# A nanobody against ribonuclease BN

Target, ribonuclease BN from Metallosphaera tengchongensis (possibly a single domain of it): MLNFDNMIWNKLVVYLDLRMKGKKVSFLNLGSSLGISDKSNKLNAIVFTISENENIDLNKVIEVLSFAKTMRIEALMAIVDKYGDITYYNLEEISLHK

Starting nanobody (VHH): QVQLVESGGGLVQAGGSLRLSCAASGSISSLIDMGWYRQAPGKERELVAAIWIIIGAAYYADSVKGRFTISRDNAKNTVYLQMNSLKPEDTAVYYCAADDFLRGKDYWGQGTQVTVSS

Here is the predicted structure of the unmutated complex.
């Protein structure tokens, strides 16, 4: 298991960017995910991190969306490019509601 | 099709413990979560706990947090619900459920009675 460094790097880059934006951020035990919490430490969003060069694991994305729906929180995807720039997407439930 | 087989229900004194098991078989590769619902007489069915298969996240209803633990044995495709510090209000039929994303449907076990006496 030697791809761990890429996962940590993506999470760290996104963590620092969110902290710089004033968000209360935590590392989650959910693979490539971070949590955003409110003032009372209640989880408000989950952020799935991925490099722009990685294949998207659709099964993981589906599970993140399902989990966020159950928790009644937002699901975001953070894509980190080769320069360390981050684009955030709000993950909508694709066809789960319709 | 997916078959869910539950076991472990029964009668227990308040403060006691039970462990429920749910084994999944059949076309299970598209399941995204498994979990437990419960329904007491005259009440709506409520989600008690769920576990997401790939990401490993767990959900617990507020009424059971700290007392119940959901876990999964990947090799056996089996989900367990450890129920500790049981209260009379935990009395219900407990149903195993699994969510199948590709088929857009939930699968349900037949239910197992849990009765907690004072």
């Amino acid at each position: 298991m030697l791809n761990f460094d890429n996962m940590i790097w993506n999470k760290l880059v996104v963590y620092l960017d969110l902290r710089m934006k004033g968000k209360k951020v935590s590392f989650l035990n959910l693979g490539s995910s971070l949590g955003i919490s409110d003032k009372s430490n209640k989880l408000n969003a989950i952020v799935f991190t991925i490099s722009e060069n990685e294949n998207i694991d659709l099964n993981k994305v589906i599970e993140v969306l399902s989990f966020a729906k159950t928790m009644r929180i937002e699901a975001l995807m953070a894509i980190v490019d080769k320069y360390g720039d981050i684009t955030y997407y709000n993950l909508e439930e694709i066809s789960l509601h319709k | 099709q997916v078959q869910l087989v539950e076991s472990g229900g029964g009668l227990v004194q308040a403060g006691g413990s039970l462990r429920l098991s749910c084994a999944a078989s059949g076309s299970i590769s598209s399941l995204i979560d498994m979990g437990w619902y419960r329904q007491a007489p005259g009440k709506e069915r409520e989600l008690v706990a769920a576990i997401w298969i790939i990401i490993g996240a767990a959900y617990y209803a507020d009424s059971v947090k700290g007392r119940f633990t959901i876990s999964r044995d990947n090799a056996k495709n089996t989900v367990y619900l450890q129920m500790n510090s049981l209260k009379p209000e935990d009395t219900a039929v407990y149903y195993c459920a699994a969510d199948d994303f590709l088929r857009g449907k939930d699968y349900w076990g037949q239910g197992t009675q849990v009765t907690v006496s004072s």

The site centres on a helical stretch of the target from N59 to M71, which the binder meets mainly through CDR2. Binder W52 lies against target E63, S66, F67 and T70, while the backbones of binder I53, I54 and I55 hydrogen bond to target E63. Binder A57 and Y59 extend the contact to target L30 and M71, respectively. From the binder's other loops, I32 (CDR1) and F101 (CDR3) both touch target I62.

All structures and binding outcomes here come from computation, and none has been measured. Numbering is sequential along each chain and follows no antibody scheme. Changes always refer to the binder, and each variant is built on the best design so far.

## CDR2 along the target helix

Relative to the starting design, L31F + I54F is predicted to make the nanobody a far poorer binder. Binder L31 has no steady contact to lose, whereas I54 sits against target N59, K60 and E63. The variant cannot be placed on the target with confidence. A rigid phenyl ring may suit that polar patch badly, but the effects of the two changes cannot be separated.

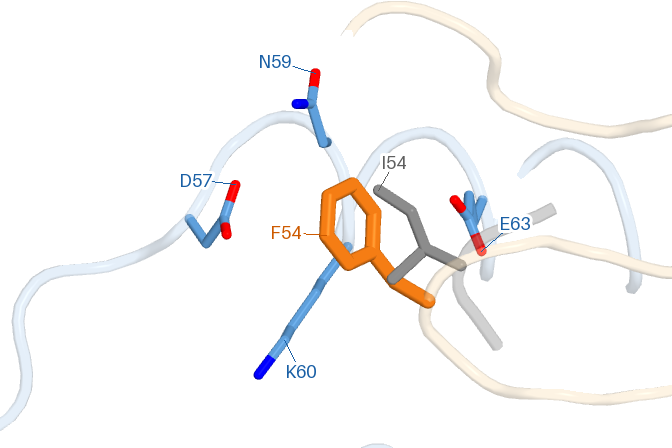
I54F beside target D57, N59, K60 and E63, with the old side chain in gray, the new one in orange and target residues in blue. In every panel, a dashed line is a polar contact in that particular model; the discussion ignores those that don't recur across predictions.

Let's talk about I54S + A57L. The pair is predicted to hurt binding badly. Serine removes most of the side chain that binder I54 lays on the helix, and leucine adds bulk where binder A57 meets target L30 and F67. No reliable complex emerges to show which matters more.

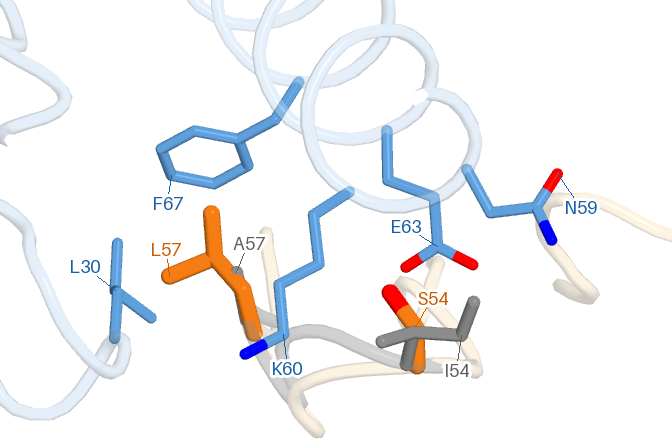
I54S + A57L laid onto the earlier design's pose, with target L30, N59, K60, E63 and F67.

For Y59N, the prediction is that binding worsens sharply. The binder's tyrosine rests on target T70 and M71, and with asparagine the binding mode becomes uncertain. A short, polar amide is probably unable to cover the threonine methyl group and the methionine as a ring does.

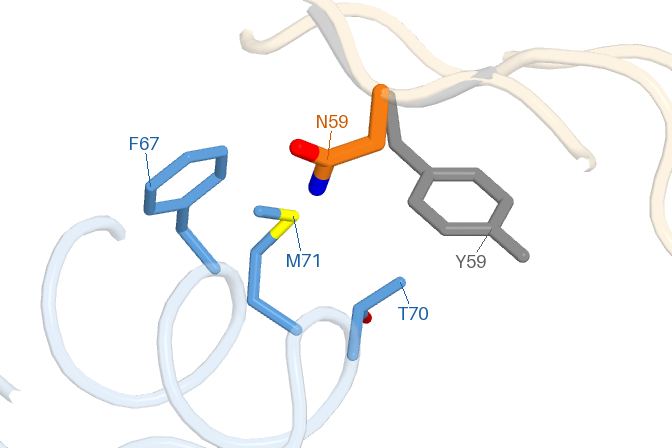
Y59N superimposed on the earlier design's pose, near target F67, T70 and M71.

Compared with the best design so far, Y59F gives a roughly equivalent predicted binder. Phenylalanine covers target T70 and M71 just as tyrosine does. Taken with the asparagine result, this suggests that the ring does the work and the hydroxyl is dispensable. With no clear gain, tyrosine stays.

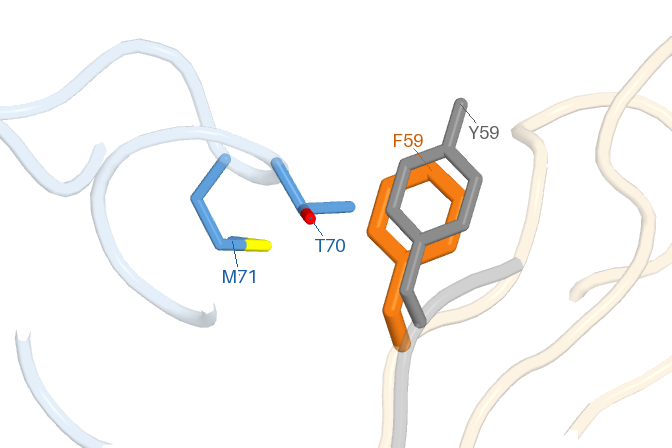
Y59F with target T70 and M71.

## The middle of the helix and the flanking CDRs

Consider W52K + F101M, which is expected to hurt binding severely. Binder W52 spans the middle of the site and hydrogen bonds to target S66, while binder F101 leans on target I62. Both aromatic rings give way to flexible chains, and the variant has no well-defined placement. Lost packing surface is a plausible cause, at either position or both.

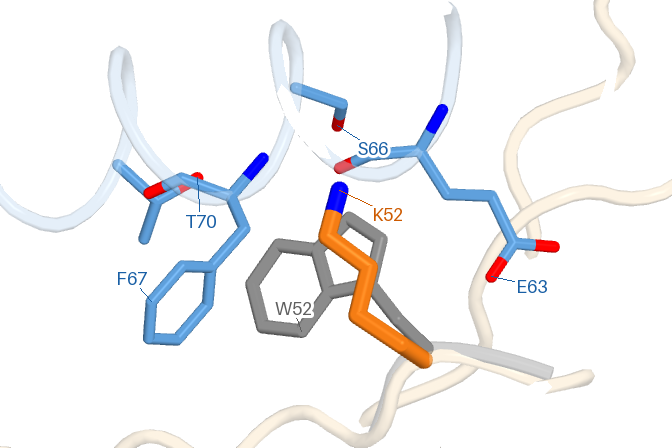
W52K laid onto the earlier design's pose, facing target E63, S66, F67 and T70.

With W52Y + F101V, modelled binding worsens greatly. Tyrosine keeps a ring at binder position 52, though a smaller one, and valine has less reach than phenylalanine toward target I62. Shrinking both side chains may leave the helix poorly covered, but the modelled complex is too uncertain to confirm it.

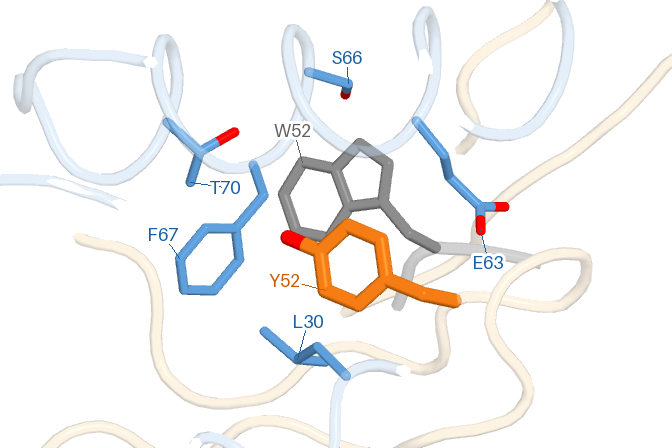
W52Y among target L30, E63, S66, F67 and T70.

Against the best design so far, I32H + D33I makes a poorer predicted binder. In CDR1, histidine keeps the contacts of I32 with target I62 and E63, reaches target N59 and adds a hydrogen bond to E63. Binder residue 33 only grazes target S66, before and after. The contacts do not explain the decline, and they show that an added hydrogen bond need not mean a better design.

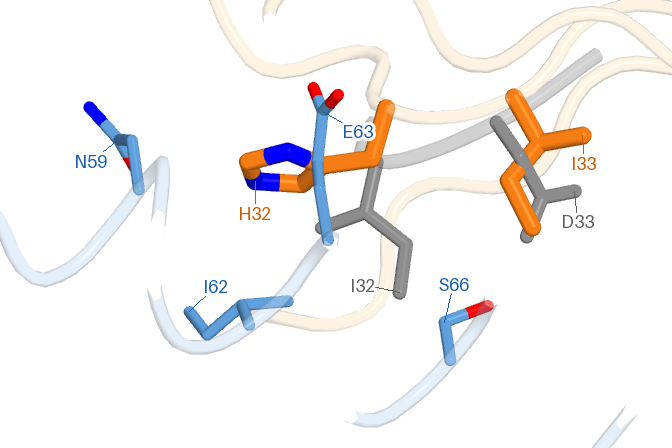
I32H + D33I with target N59, I62, E63 and S66.

Take D33L + W52K. It is predicted to do serious harm to binding. Binder D33 has only a glancing contact with target S66, so the more obvious loss is the broad indole of binder W52 against the helix. As in the other variant with lysine here, no dependable pose is found, although neither tests lysine alone.

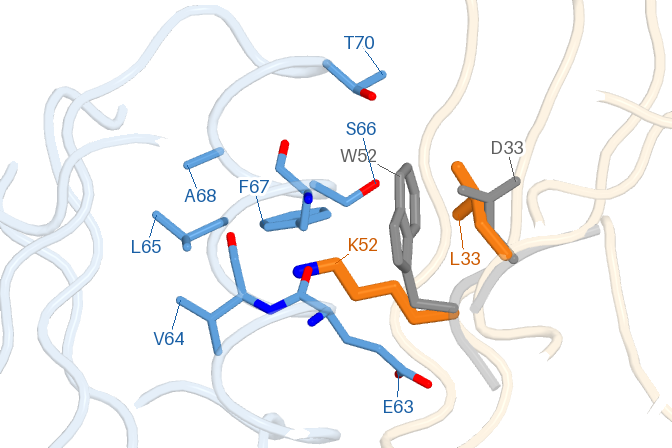
D33L + W52K placed on the earlier design's pose, along target E63 to A68 and T70.

In the case of A58P + F101L, computed binding falls steeply. Binder A58 merely brushes target F67, but proline restricts the backbone and could distort CDR2. Leucine, meanwhile, replaces the binder ring that meets target I62. Without a trustworthy structure for the variant, either explanation remains possible.

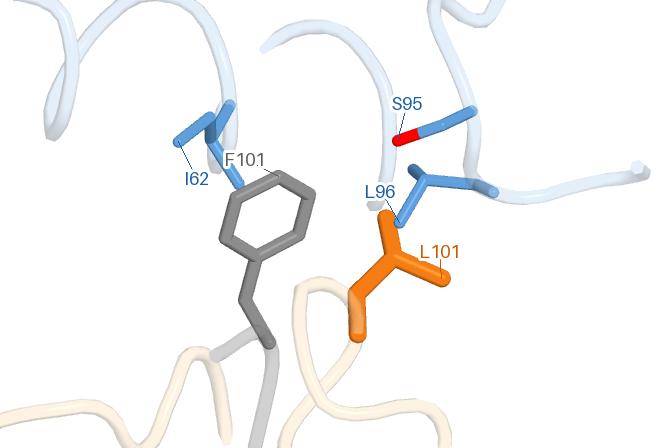
F101L laid onto the earlier design's pose, near target I62, S95 and L96.

Relative to the best design so far, still the starting sequence, W52Y alone is predicted to make a much poorer binder. This single change is enough to leave the pose unresolved, so it could account for the earlier W52Y + F101V result. Tyrosine apparently cannot reproduce the way tryptophan covers target E63, F67 and T70 while hydrogen bonding to target S66.

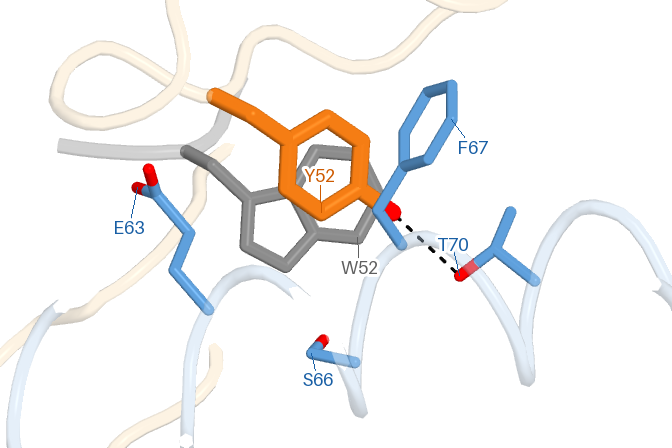
W52Y with target E63, S66, F67 and T70.

## Around target E63, S66 and T70

Let's turn to D33R + I54R. The pair is predicted to help binding, and it becomes the best design so far. Where binder D33 hardly meets the target, R33 hydrogen bonds to target T70. Binder R54 gives up contact with target K60, keeps the packing on target N59 and E63 and the backbone hydrogen bond, and adds a salt bridge with E63. Arginine plausibly suits this spot because its long stem can pack while its charged tip pairs with the glutamate. Either change may supply the gain, and both are carried forward.

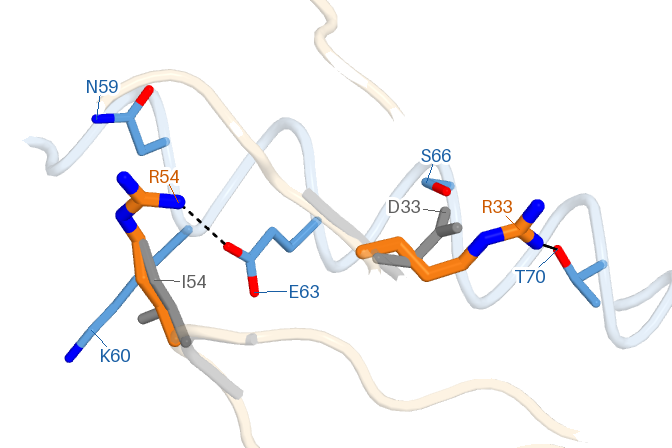
D33R + I54R with target N59, K60, E63, S66 and T70.

For I55G + F101L, predicted binding worsens drastically. Glycine deletes the binder side chain that lies on target K60, E63 and V64, and may also loosen the backbone that grips E63. Leucine again removes the ring next to target I62. The variant has no convincing placement, and since F101L never appears alone, its share is unknown.

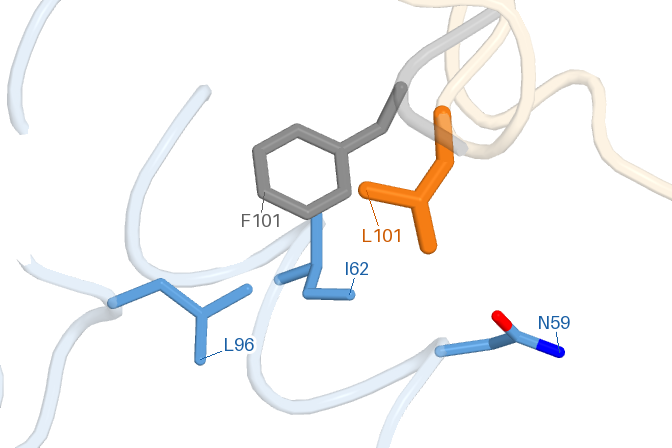
F101L superimposed on the earlier design's pose, with target N59, I62 and L96.

Set against the best design so far, R54Y yields a poorer predicted binder. Tyrosine preserves the packing on target N59 and E63 and the backbone hydrogen bond, but cannot form the salt bridge. Because this change comes alone, it supports the inference that charge pairing with target E63 is useful. Arginine stays.

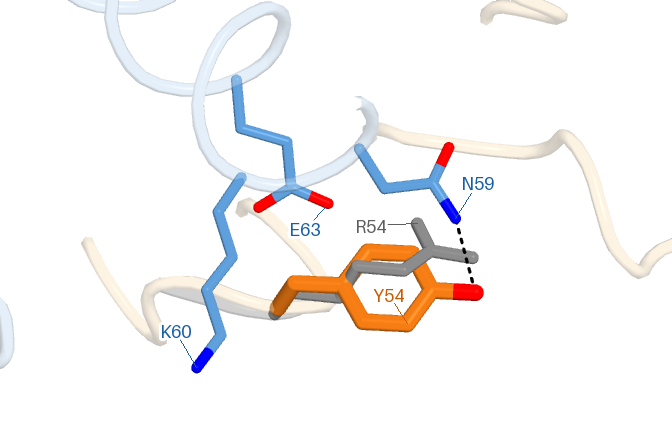
R54Y beside target N59, K60 and E63.

Now consider I32T, which leaves predicted binding about where it is. The smaller threonine still touches target E63 but loses target I62, while binder F101 picks up contacts with target L65, S66 and K69. The gain in CDR3 may offset the loss in CDR1. The change is not kept.

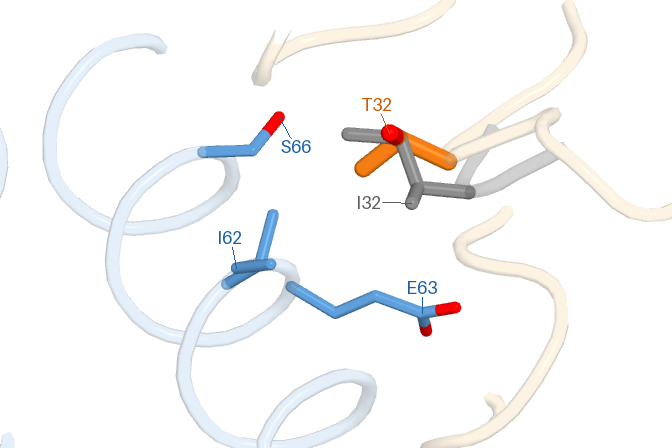
I32T with target I62, E63 and S66.

With D99E, modelled binding holds. Binder D99 in CDR3 has no steady target contact, and the longer glutamate reaches far enough to hydrogen bond to target S66. Such a bond may do little more than replace bonds to water, which would explain the lack of benefit. Aspartate is retained.

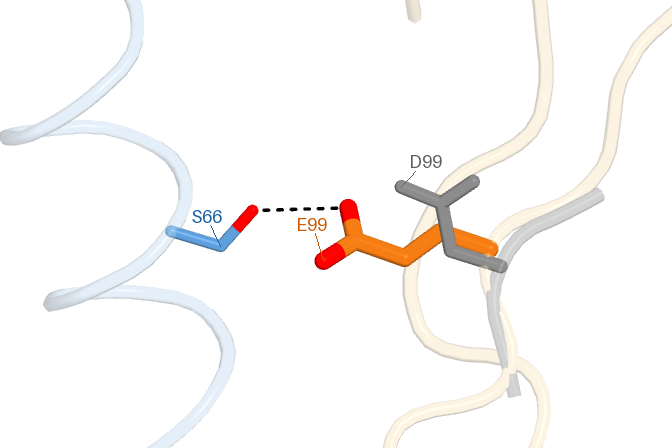
D99E and target S66.

Relative to the best design so far, I53M + R54W is expected to make a far poorer binder. Both binder positions keep their backbone hydrogen bonds to target E63, and tryptophan still lies against target N59 and E63. The salt bridge disappears, as it does with R54Y, but the contacts do not explain why this drop is larger. The bulkier ring or an effect of methionine on loop shape could contribute.

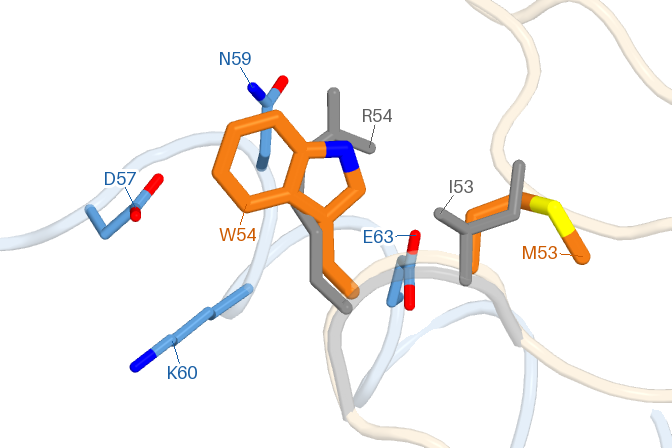
I53M + R54W near target D57, N59, K60 and E63.

## Hydrophobic patches beside the helix

Let's look at I55Y + A57W. It is predicted to hurt binding heavily. Tryptophan keeps the alanine's contact with target F67, reaches target I46 and V64, and hydrogen bonds to the backbone of target L30. However, binder residue 55 loses target V64, and target E63 loses both its hydrogen bond from the binder I53 backbone and its salt bridge with binder R54. The large rings, singly or together, seem to push CDR2 out of its fit around E63.

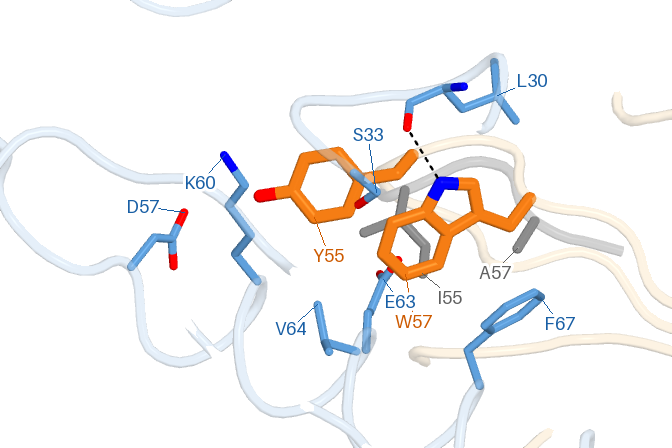
I55Y + A57W with target L30, S33, D57, K60, E63, V64 and F67.

As for F101Y, the prediction is that binding holds. Either ring rests on target I62, and the added hydroxyl gains no new contact. This edge of the interface appears to accept both aromatic residues, and phenylalanine stays.

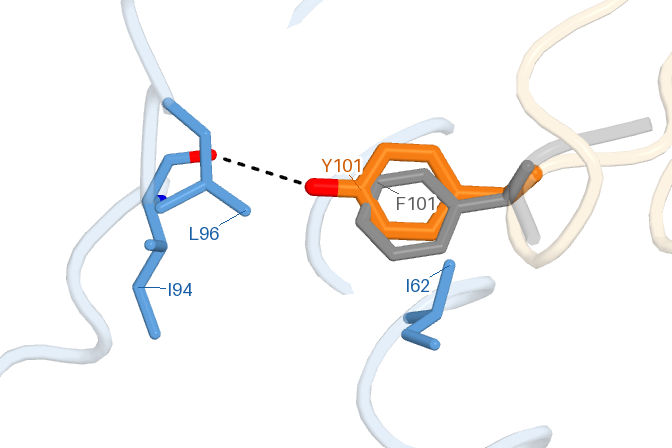
F101Y beside target I62, I94 and L96.

Compared with the best design so far, A57L makes a better predicted binder and is kept. Leucine maintains the contact with target F67 and meets target L28 in place of L30, while the backbone of binder I55 gains a hydrogen bond to target N29. A medium-sized hydrophobic side chain seems to fill the space between helix and loop without disturbing the bonds to target E63. This points to serine as the likelier problem in I54S + A57L, although that variant also lacks binder R33.

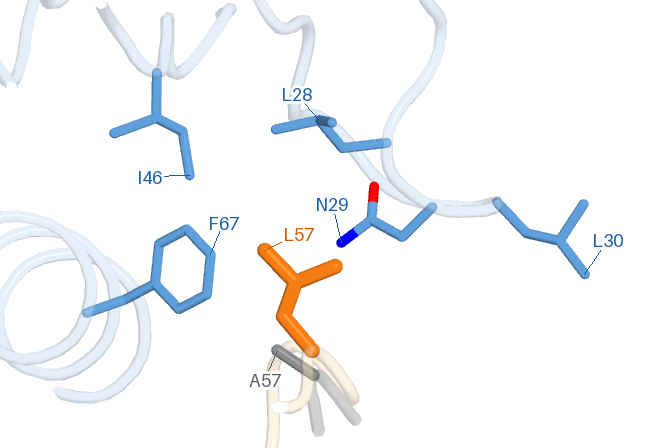
A57L among target L28, N29, L30, I46 and F67.

## The whole interface

The best design overall carries D33R + I54R + A57L. It is predicted to bind far better than the starting nanobody, and its interface is modelled with confidence.

Final sequence: QVQLVESGGGLVQAGGSLRLSCAASGSISSLIRMGWYRQAPGKERELVAAIWIRIGLAYYADSVKGRFTISRDNAKNTVYLQMNSLKPEDTAVYYCAADDFLRGKDYWGQGTQVTVSS

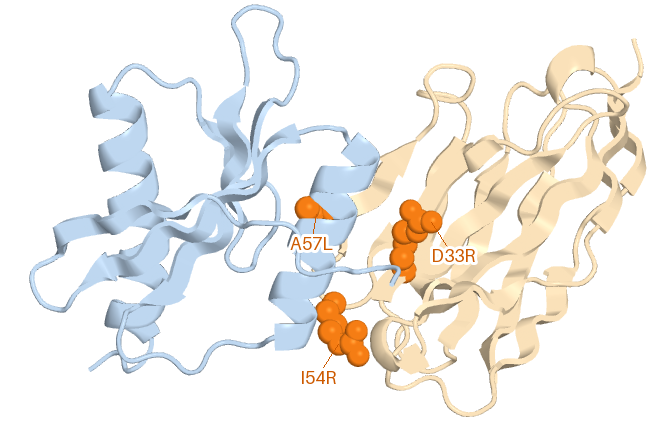
The final complex, with the target in pale blue, the binder in pale orange and the side chains from D33R + I54R + A57L as orange spheres.

The predictions favor a binder whose CDR2 holds the target helix around E63. The backbone of binder residues 53 to 55 hydrogen bonds to that glutamate, R54 adds a complementary charge, and I55 covers target K60 and V64. Further along, they favor tryptophan at binder position 52, leucine at 57 against target L28 and F67, and tyrosine or phenylalanine at 59 over target T70 and M71.

The flanks allow some latitude. Binder position 32 accepts isoleucine or threonine, 99 either acidic residue, and 101 phenylalanine or tyrosine next to target I62. Arginine at binder position 33 reaches target T70, though its benefit is seen only together with R54.

The predictions argue against swapping binder W52 even for tyrosine, replacing the ring at 59 with a short polar group, or trading R54 for an aromatic residue. They also disfavor large rings at 55 and 57 together, where the new contacts come with the loss of existing bonds to target E63.